# Designing a minibinder for 3-hydroxyacyl-CoA dehydrogenase

The target, 3-hydroxyacyl-CoA dehydrogenase: MPRPWCTAQQDRFAGLHFFNPVPMMKLVEVIKTPMTSQKTFESLVDFCKTLGKHPVSCKDTPGFIVNRLLVPYLIEAIRLHERGDASKEDIDTAMKLGAGYPMGPFELLDYVGLDTTKFILDGWHEMDPENPLFQPSPSMNNLVAQKKLGKKTGEGFYKYK

The starting binder: MKEVPFLRISVDINYLDFYERDDGSVVAEDQKGKRKKLSKKEISHFGKIASFYNYAIKFLEKQ

Predicted structure:
């Protein structure tokens, strides 16, 4: 069954993918399919600009740009920790200082919600079971099973008040 | 004939699909397969893309 961010349906003309909070987030991913005419694409881009958004274009591929790059990165951070190579805290610090991220990967996982990230990863795993980037994370699955979903539940990879 | 959506509007992991029927009417379909026909007033006053955006954002914010 297709998932919301999975656009394996090749027969739609186009897509617009917004990010929360929609009033404040300037990014819109404009999704082209083989059926999207240039006129339709240009109209969608122009509409996004009239909303004060910054449109970027992407083919109809799972996760488009942001999720396709960010979710595997987050899961790789979990795998680094699962192997015992570094602590969660040090991984977060290294990415903030070394790469300029506003949040480290474990902070971001807890901010987004582990159930949301798991939902996305499971969908990609189902579509491409052999892809090493899409393999399940035992640590994340265990936390979700315990209802430790992140900041919204008071605990995920970290504890919150 | 199986209908083909002409537009998907999504916010994060939630979305609406829009279908156009032969009579020119538009139907929105959510992730659970529930459909609602958009009224002619919802479409004709604002241009089609803006109408679909406004409907989808309002619907998806309530999910």

All structures and effects on binding described here come from computational prediction, not laboratory measurement.

## Trial 1: I49V/Y53L

I49V/Y53L yields a binder predicted to grip the target less firmly than the starting design. Both mutations sit in the binder's helix. I49 rests against target S43, L44 and F47, whereas the shorter valine reaches only F47. L53 keeps the tyrosine's partners, target F18, F47 and L51. Thinner hydrophobic packing is a plausible cause.

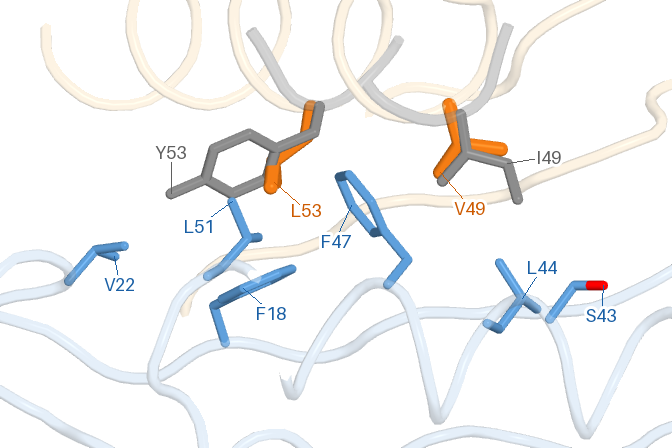
I49V/Y53L near target F18, L44 and F47, with old side chains gray, new ones orange and target residues blue. Throughout, dashed lines are the polar contacts of just the one model drawn; a bond that most other predictions lack is treated as absent in the text.

## Trial 2: I13L/Y15F

I13L/Y15F keeps predicted affinity essentially unchanged and is not adopted. In the loop after the binder's first strand, leucine retains isoleucine's contacts with target T116, F119 and I120 but loses W5. Binder Y15, on the second strand, only grazes the target, so it has little to lose.

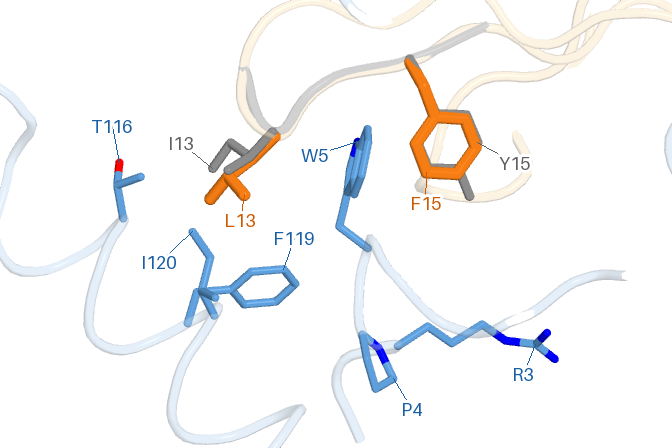
I13L/Y15F beside target R3, W5, T116, F119 and I120.

## Trial 3: D12G/Y53L

The D12G/Y53L variant's affinity is estimated to be lower than that of the starting design. Binder loop residue D12 hydrogen-bonds to target H17, F18 and N20. Glycine loses these bonds, even those made through the backbone, perhaps because it loosens the loop. L53 again keeps the tyrosine's partners.

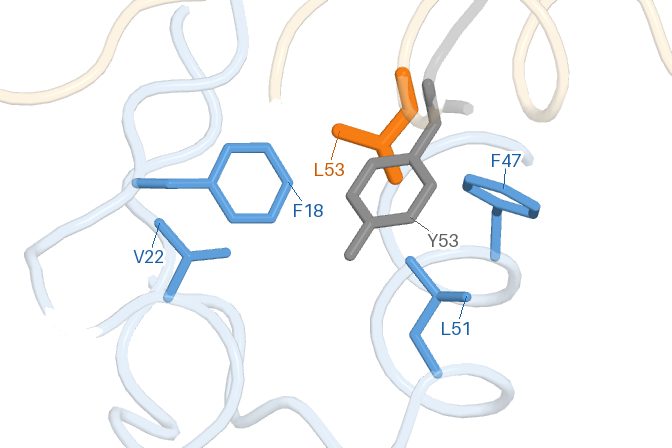
Y53L facing target F18, F47 and L51.

## Trial 4: R8L/Y15Q

With R8L/Y15Q, predicted binding deteriorates. On the binder's first strand, leucine preserves the backbone pairing with target A14 and L16 and removes a like charge near target R12. However, it loses arginine's hydrogen bond to target P4, and binder V4 and P5 lose their contacts too. Binder Q15 only brushes the surface.

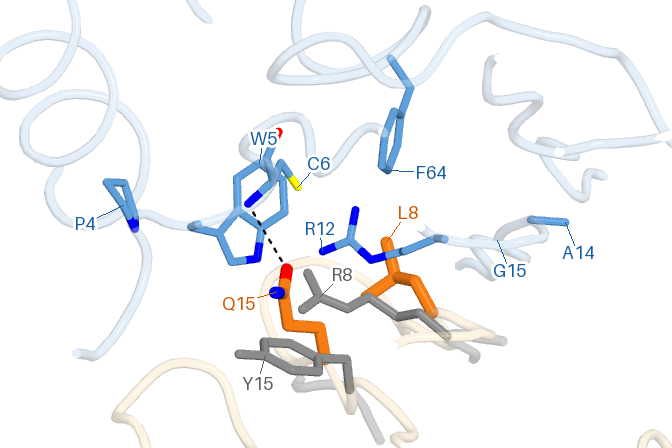
R8L/Y15Q near target P4, R12 and A14.

## Trial 5: Q31S/Y53L

Q31S/Y53L produces looser modelled binding than the starting design. Binder loop position 31 has no lasting hold on the target with either side chain, so suspicion falls on Y53L. Leucine touches the same residues as tyrosine, but binder P5 and D12 lose hydrogen bonds, possibly because the binder seats differently.

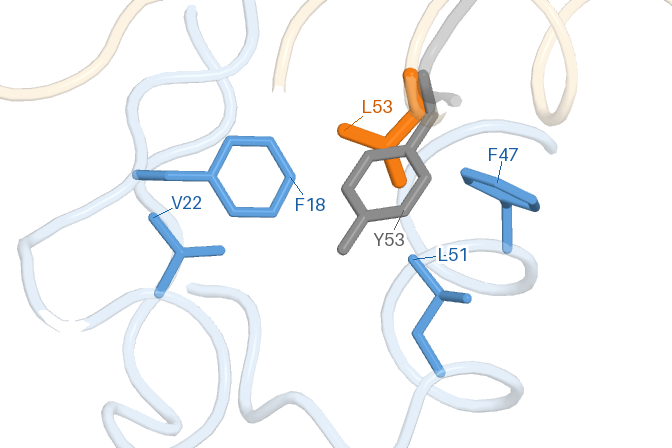
Y53L among target F18, V22, F47 and L51.

## Trial 6: P5K/S10F

With P5K/S10F, affinity is expected to increase, and this becomes the best design so far. Binder F10 keeps serine's backbone pairing with target L16 and F18 and trades an extra hydrogen bond for contact with target H17 and F64. Covering those rings plausibly adds hydrophobic contact beside the paired strands.

Binder K5 gives up proline's backbone bond to target F13 but bonds to target P4, despite the like charge of target R3 nearby. Binder L7 also gains contact with target L16 and L44. The mutations arrive together, so neither takes sole credit.

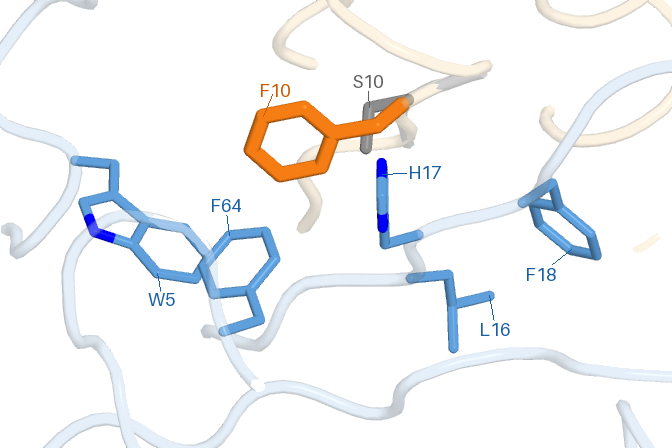
S10F beside target H17 and F64.

## Trial 7: L7N/D17M

L7N/D17M yields a binder predicted to grip far less firmly than the best design so far. Binder L7 had been lying against target L16 and L44, and D17, on the second strand, had formed a salt bridge with target R3. The variant cannot be placed reliably, so blaming the loss of either interaction is only inference.

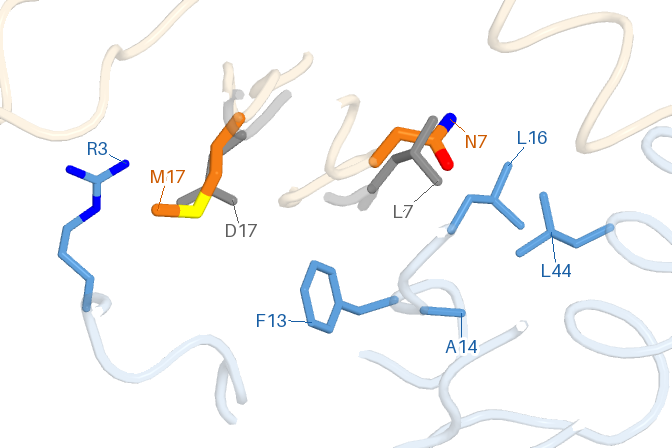
L7N/D17M laid onto the earlier design's pose, near target R3, L16 and L44.

## Trial 8: F6Y/Y53V

F6Y/Y53V leaves predicted affinity about where it was and is set aside. Binder position 6 leans on target R12 with either ring. Binder V53 keeps target F18 and F47 but loses V22 and L51. Position 53 therefore need not be aromatic in every context, and the contacts do not explain why valine fares better than leucine.

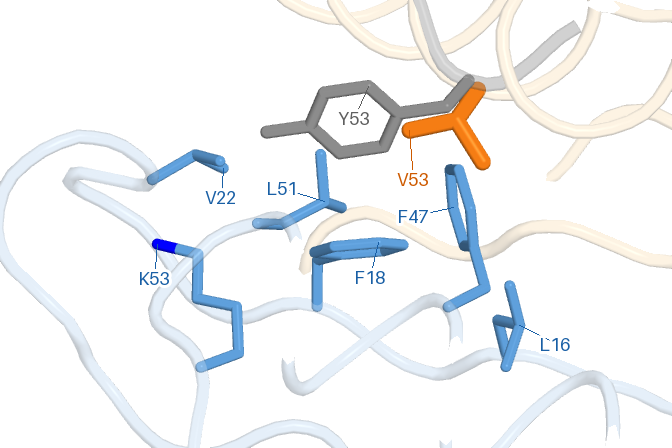
Y53V near target F18, V22, F47 and L51.

## Trial 9: V4A/E20Q

The V4A/E20Q variant's affinity is estimated to be close to that of the best design so far, which stays. Binder V4 merely skims target Q10. Glutamine at second-strand position 20 removes a salt bridge with target R12. That bridge appears dispensable, as exposed charge pairs competing with water often are.

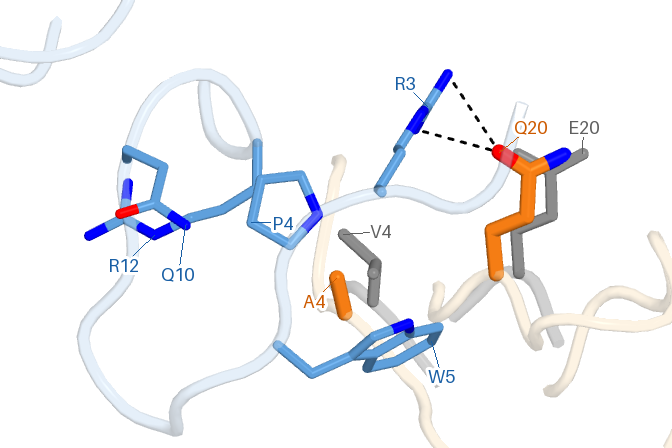
V4A/E20Q near target Q10 and R12.

## Trial 10: D12S/D30W

With D12S/D30W, computed binding deteriorates sharply. Binder S12 keeps the backbone bonds to target H17 and F18 but loses aspartate's hold on N20. On the binder's third strand, W30 loses a backbone bond to target R3. The binder also moves on the target, and either mutation could be responsible.

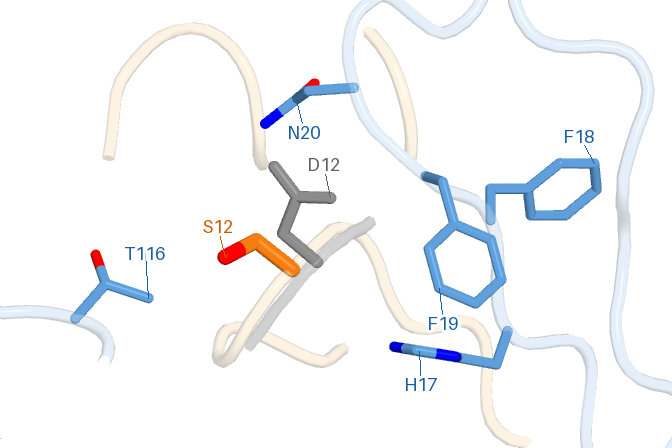
D12S beside target H17, F18 and N20.

## Trial 11: Y15K/I57V

Y15K/I57V produces looser predicted binding than the best design so far. In that design, binder Y15 touches target P2 and R3 and hydrogen-bonds to the R3 backbone. Lysine loses all this, and its charge may be unwelcome near arginine. In the binder's helix, V57 still reaches target V22, making position 15 the likelier cause.

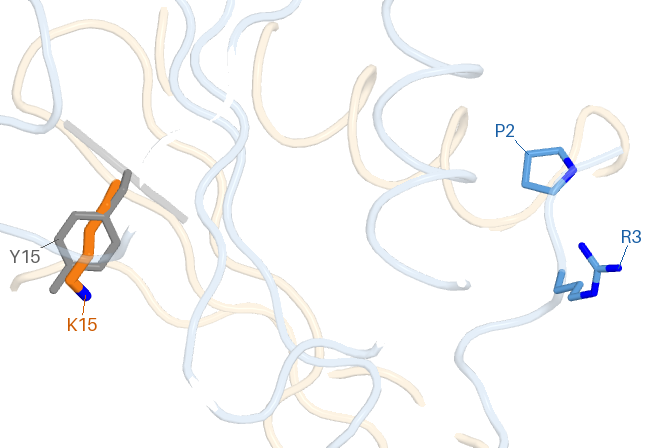
Y15K near target P2 and R3.

## Trial 12: F10T/D12G

With F10T/D12G, affinity is expected to decrease. Binder T10 maintains strand pairing and touches target H17, but falls short of F64. Glycine again strips the binder loop of its hydrogen bonds to target H17, F18 and N20. Both losses could contribute.

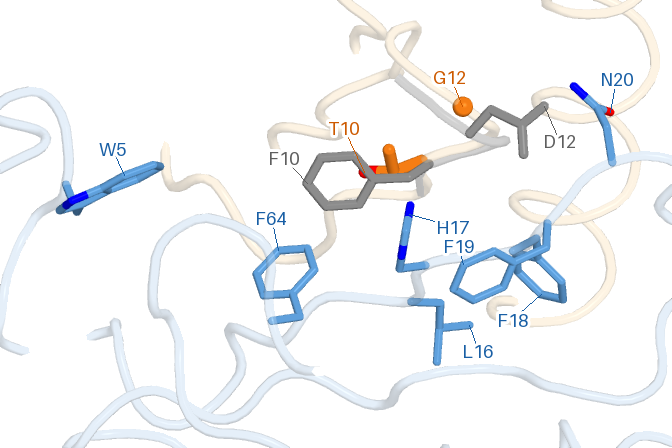
F10T/D12G near target H17, F18, N20 and F64.

## Trial 13: F46G/A50E

F46G/A50E yields a binder predicted to grip more firmly, and both mutations are carried forward. Binder position 46, in a loop just before the helix, stays clear of the target either way. E50 touches target F47 as alanine did, while binder L7 loses its contacts. The contacts do not explain this gain.

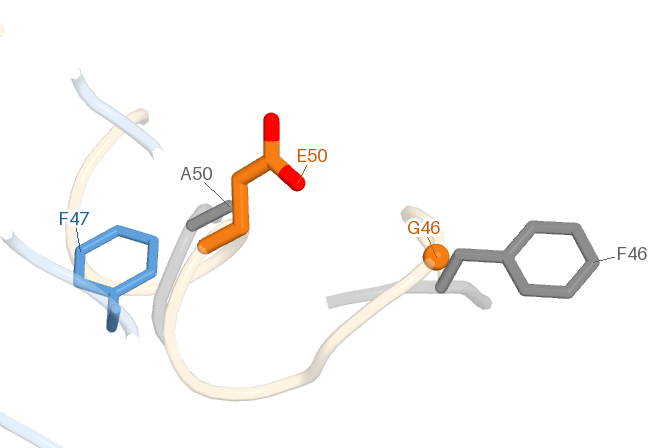
F46G/A50E with target F47.

## Trial 14: F10S/I49P

F10S/I49P lowers predicted affinity. Restoring serine at binder position 10 keeps the strand pairing but gives up the ring's contacts with target W5, H17 and F64. Binder P49 still meets target L44 and F47, though proline can distort a helix. The binder settles differently and loses its salt bridge to target R12.

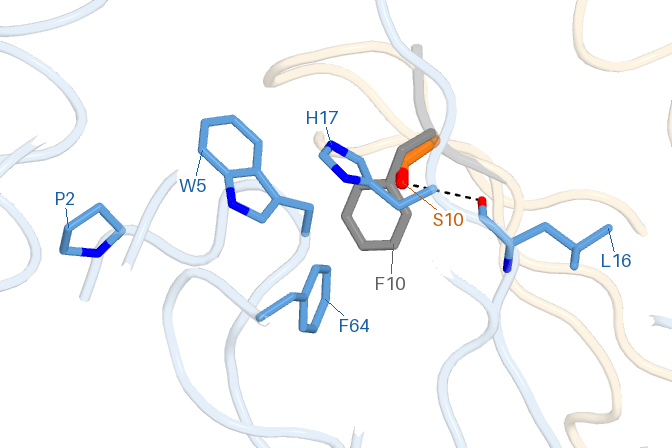
F10S near target W5, H17 and F64.

## Trial 15: R8K/I13Y

The R8K/I13Y variant's affinity is estimated to be similar to that of the best design so far, which is retained. Binder K8 loses arginine's contacts with target W5 and F13 but preserves the backbone pairing. Binder Y13 exchanges target F119 for N67 while keeping T116 and I120. Both substitutions seem tolerated.

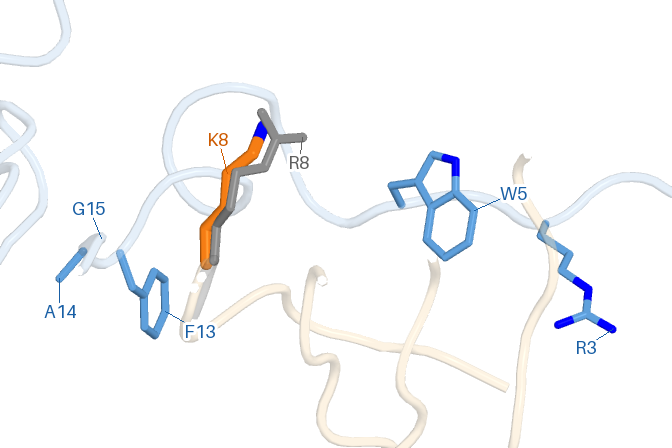
R8K near target W5, F13 and A14.

## Trial 16: I13N/I49L

With I13N/I49L, predicted binding improves, giving a new best design so far. Binder N13 keeps only target I120, suggesting that broad hydrophobic contact is unnecessary here. Binder L49 meets target L44 and F47 as isoleucine did. Elsewhere, binder L7 regains target L16 and Y53 regains V22. Leucine generally suits helices better than isoleucine, which may help, but neither mutation is tested alone.

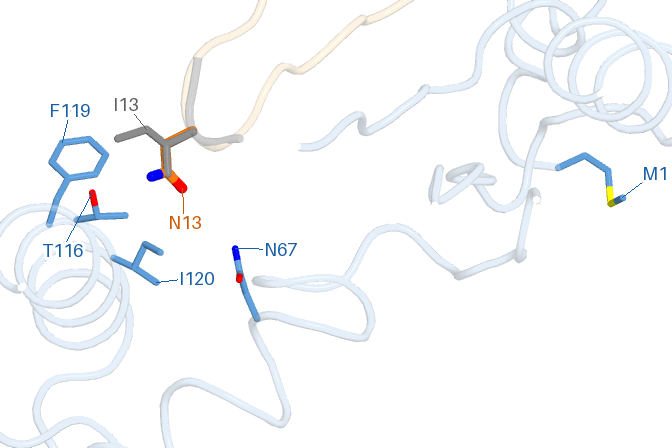
I13N near target T116, F119 and I120.

## Trial 17: L7F/Y53L

L7F/Y53L produces much looser modelled binding than the best design so far. Binder F7 adds target A14 and L44 to leucine's contact with L16, while binder L53 loses target V22 and L51. The ring may crowd the strand, and Y53L has accompanied a predicted decline every time it has appeared.

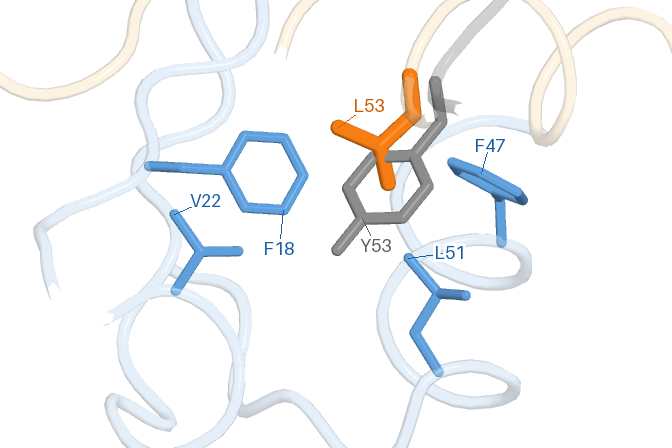
Y53L facing target F18, V22, F47 and L51.

## Trial 18: F10L/E20P

With F10L/E20P, affinity will probably decrease. Binder L10 retains the phenylalanine's partners. Binder P20 trades the salt bridge with target R12 for contact with Q9, and the binder is repositioned. Since E20Q lost that bridge without evident cost, proline disturbing the strand, or leucine fitting less snugly, is a likelier explanation.

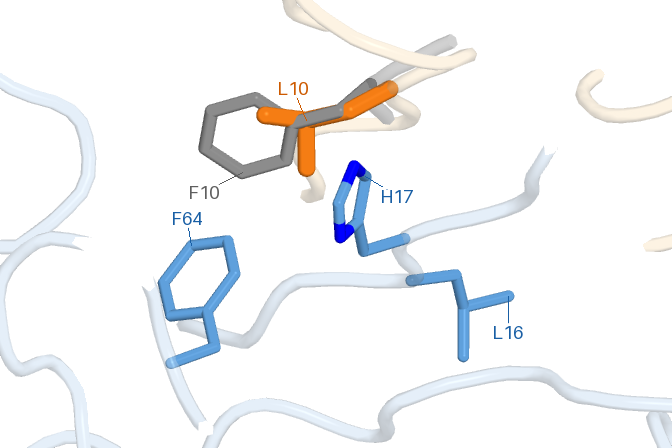
F10L beside target H17 and F64.

## Trial 19: R8W/F10V

R8W/F10V yields a binder predicted to grip far less firmly than the best design so far. Binder V10 loses target F64, while the bulky W8 reaches it, along with target R3 and G15. Backbone pairing survives at both positions. Tryptophan's extra contacts apparently cannot substitute for the original arrangement.

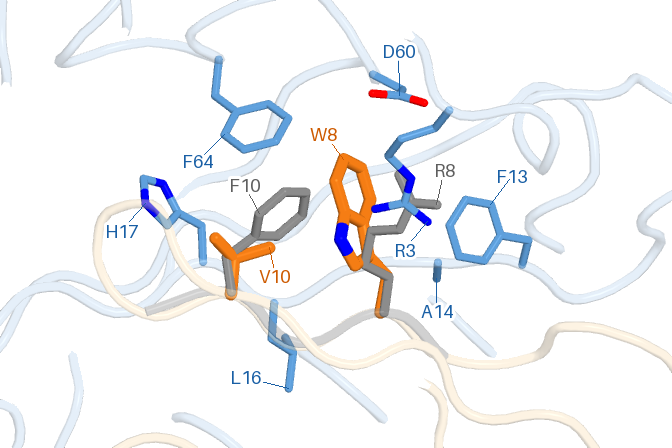
R8W/F10V near target R3, F13, H17 and F64.

## What this target wants from a binder

The best design overall comes from trial 16 and carries P5K/S10F/I13N/F46G/A50E/I49L. It is predicted to bind far better than the starting design, with a confidently modelled interface.

Its sequence: MKEVKFLRIFVDNNYLDFYERDDGSVVAEDQKGKRKKLSKKEISHGGKLESFYNYAIKFLEKQ

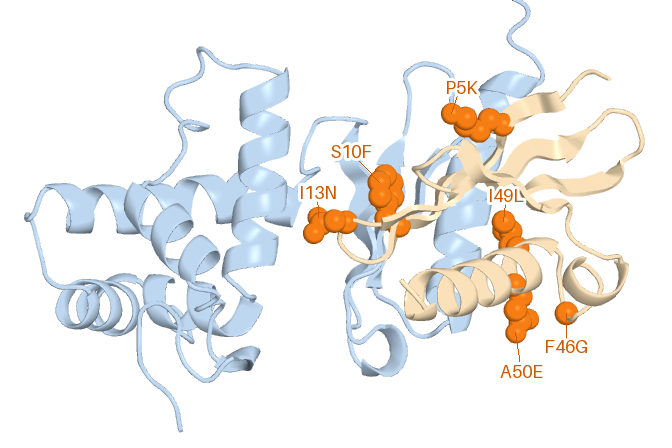
The final complex, with the target pale blue, the binder pale orange and side chains that differ from the start as orange spheres.

The predictions favor a binder strand whose positions 8, 10 and 12 pair through the backbone with target A14, L16 and F18. Along it, they favor leucine at 7, arginine or lysine at 8, phenylalanine at 10 against target H17 and F64, and aspartate at 12 to hydrogen-bond with target N20. Binder position 13 accepts varied side chains, including polar asparagine.

On the binder's helix, they favor L49, Y53 and I57 covering the hydrophobic patch of target F18, V22, L44, F47 and L51. Glycine at binder position 46 and glutamate at 50 are favored as a pair, for unclear reasons.

Because every trial pairs mutations, the warnings are provisional. The predictions disfavor shrinking binder F10 or D12, asparagine or phenylalanine at 7, leucine or tryptophan at 8, lysine or glutamine at 15, leucine at 53, and proline at 20 or 49.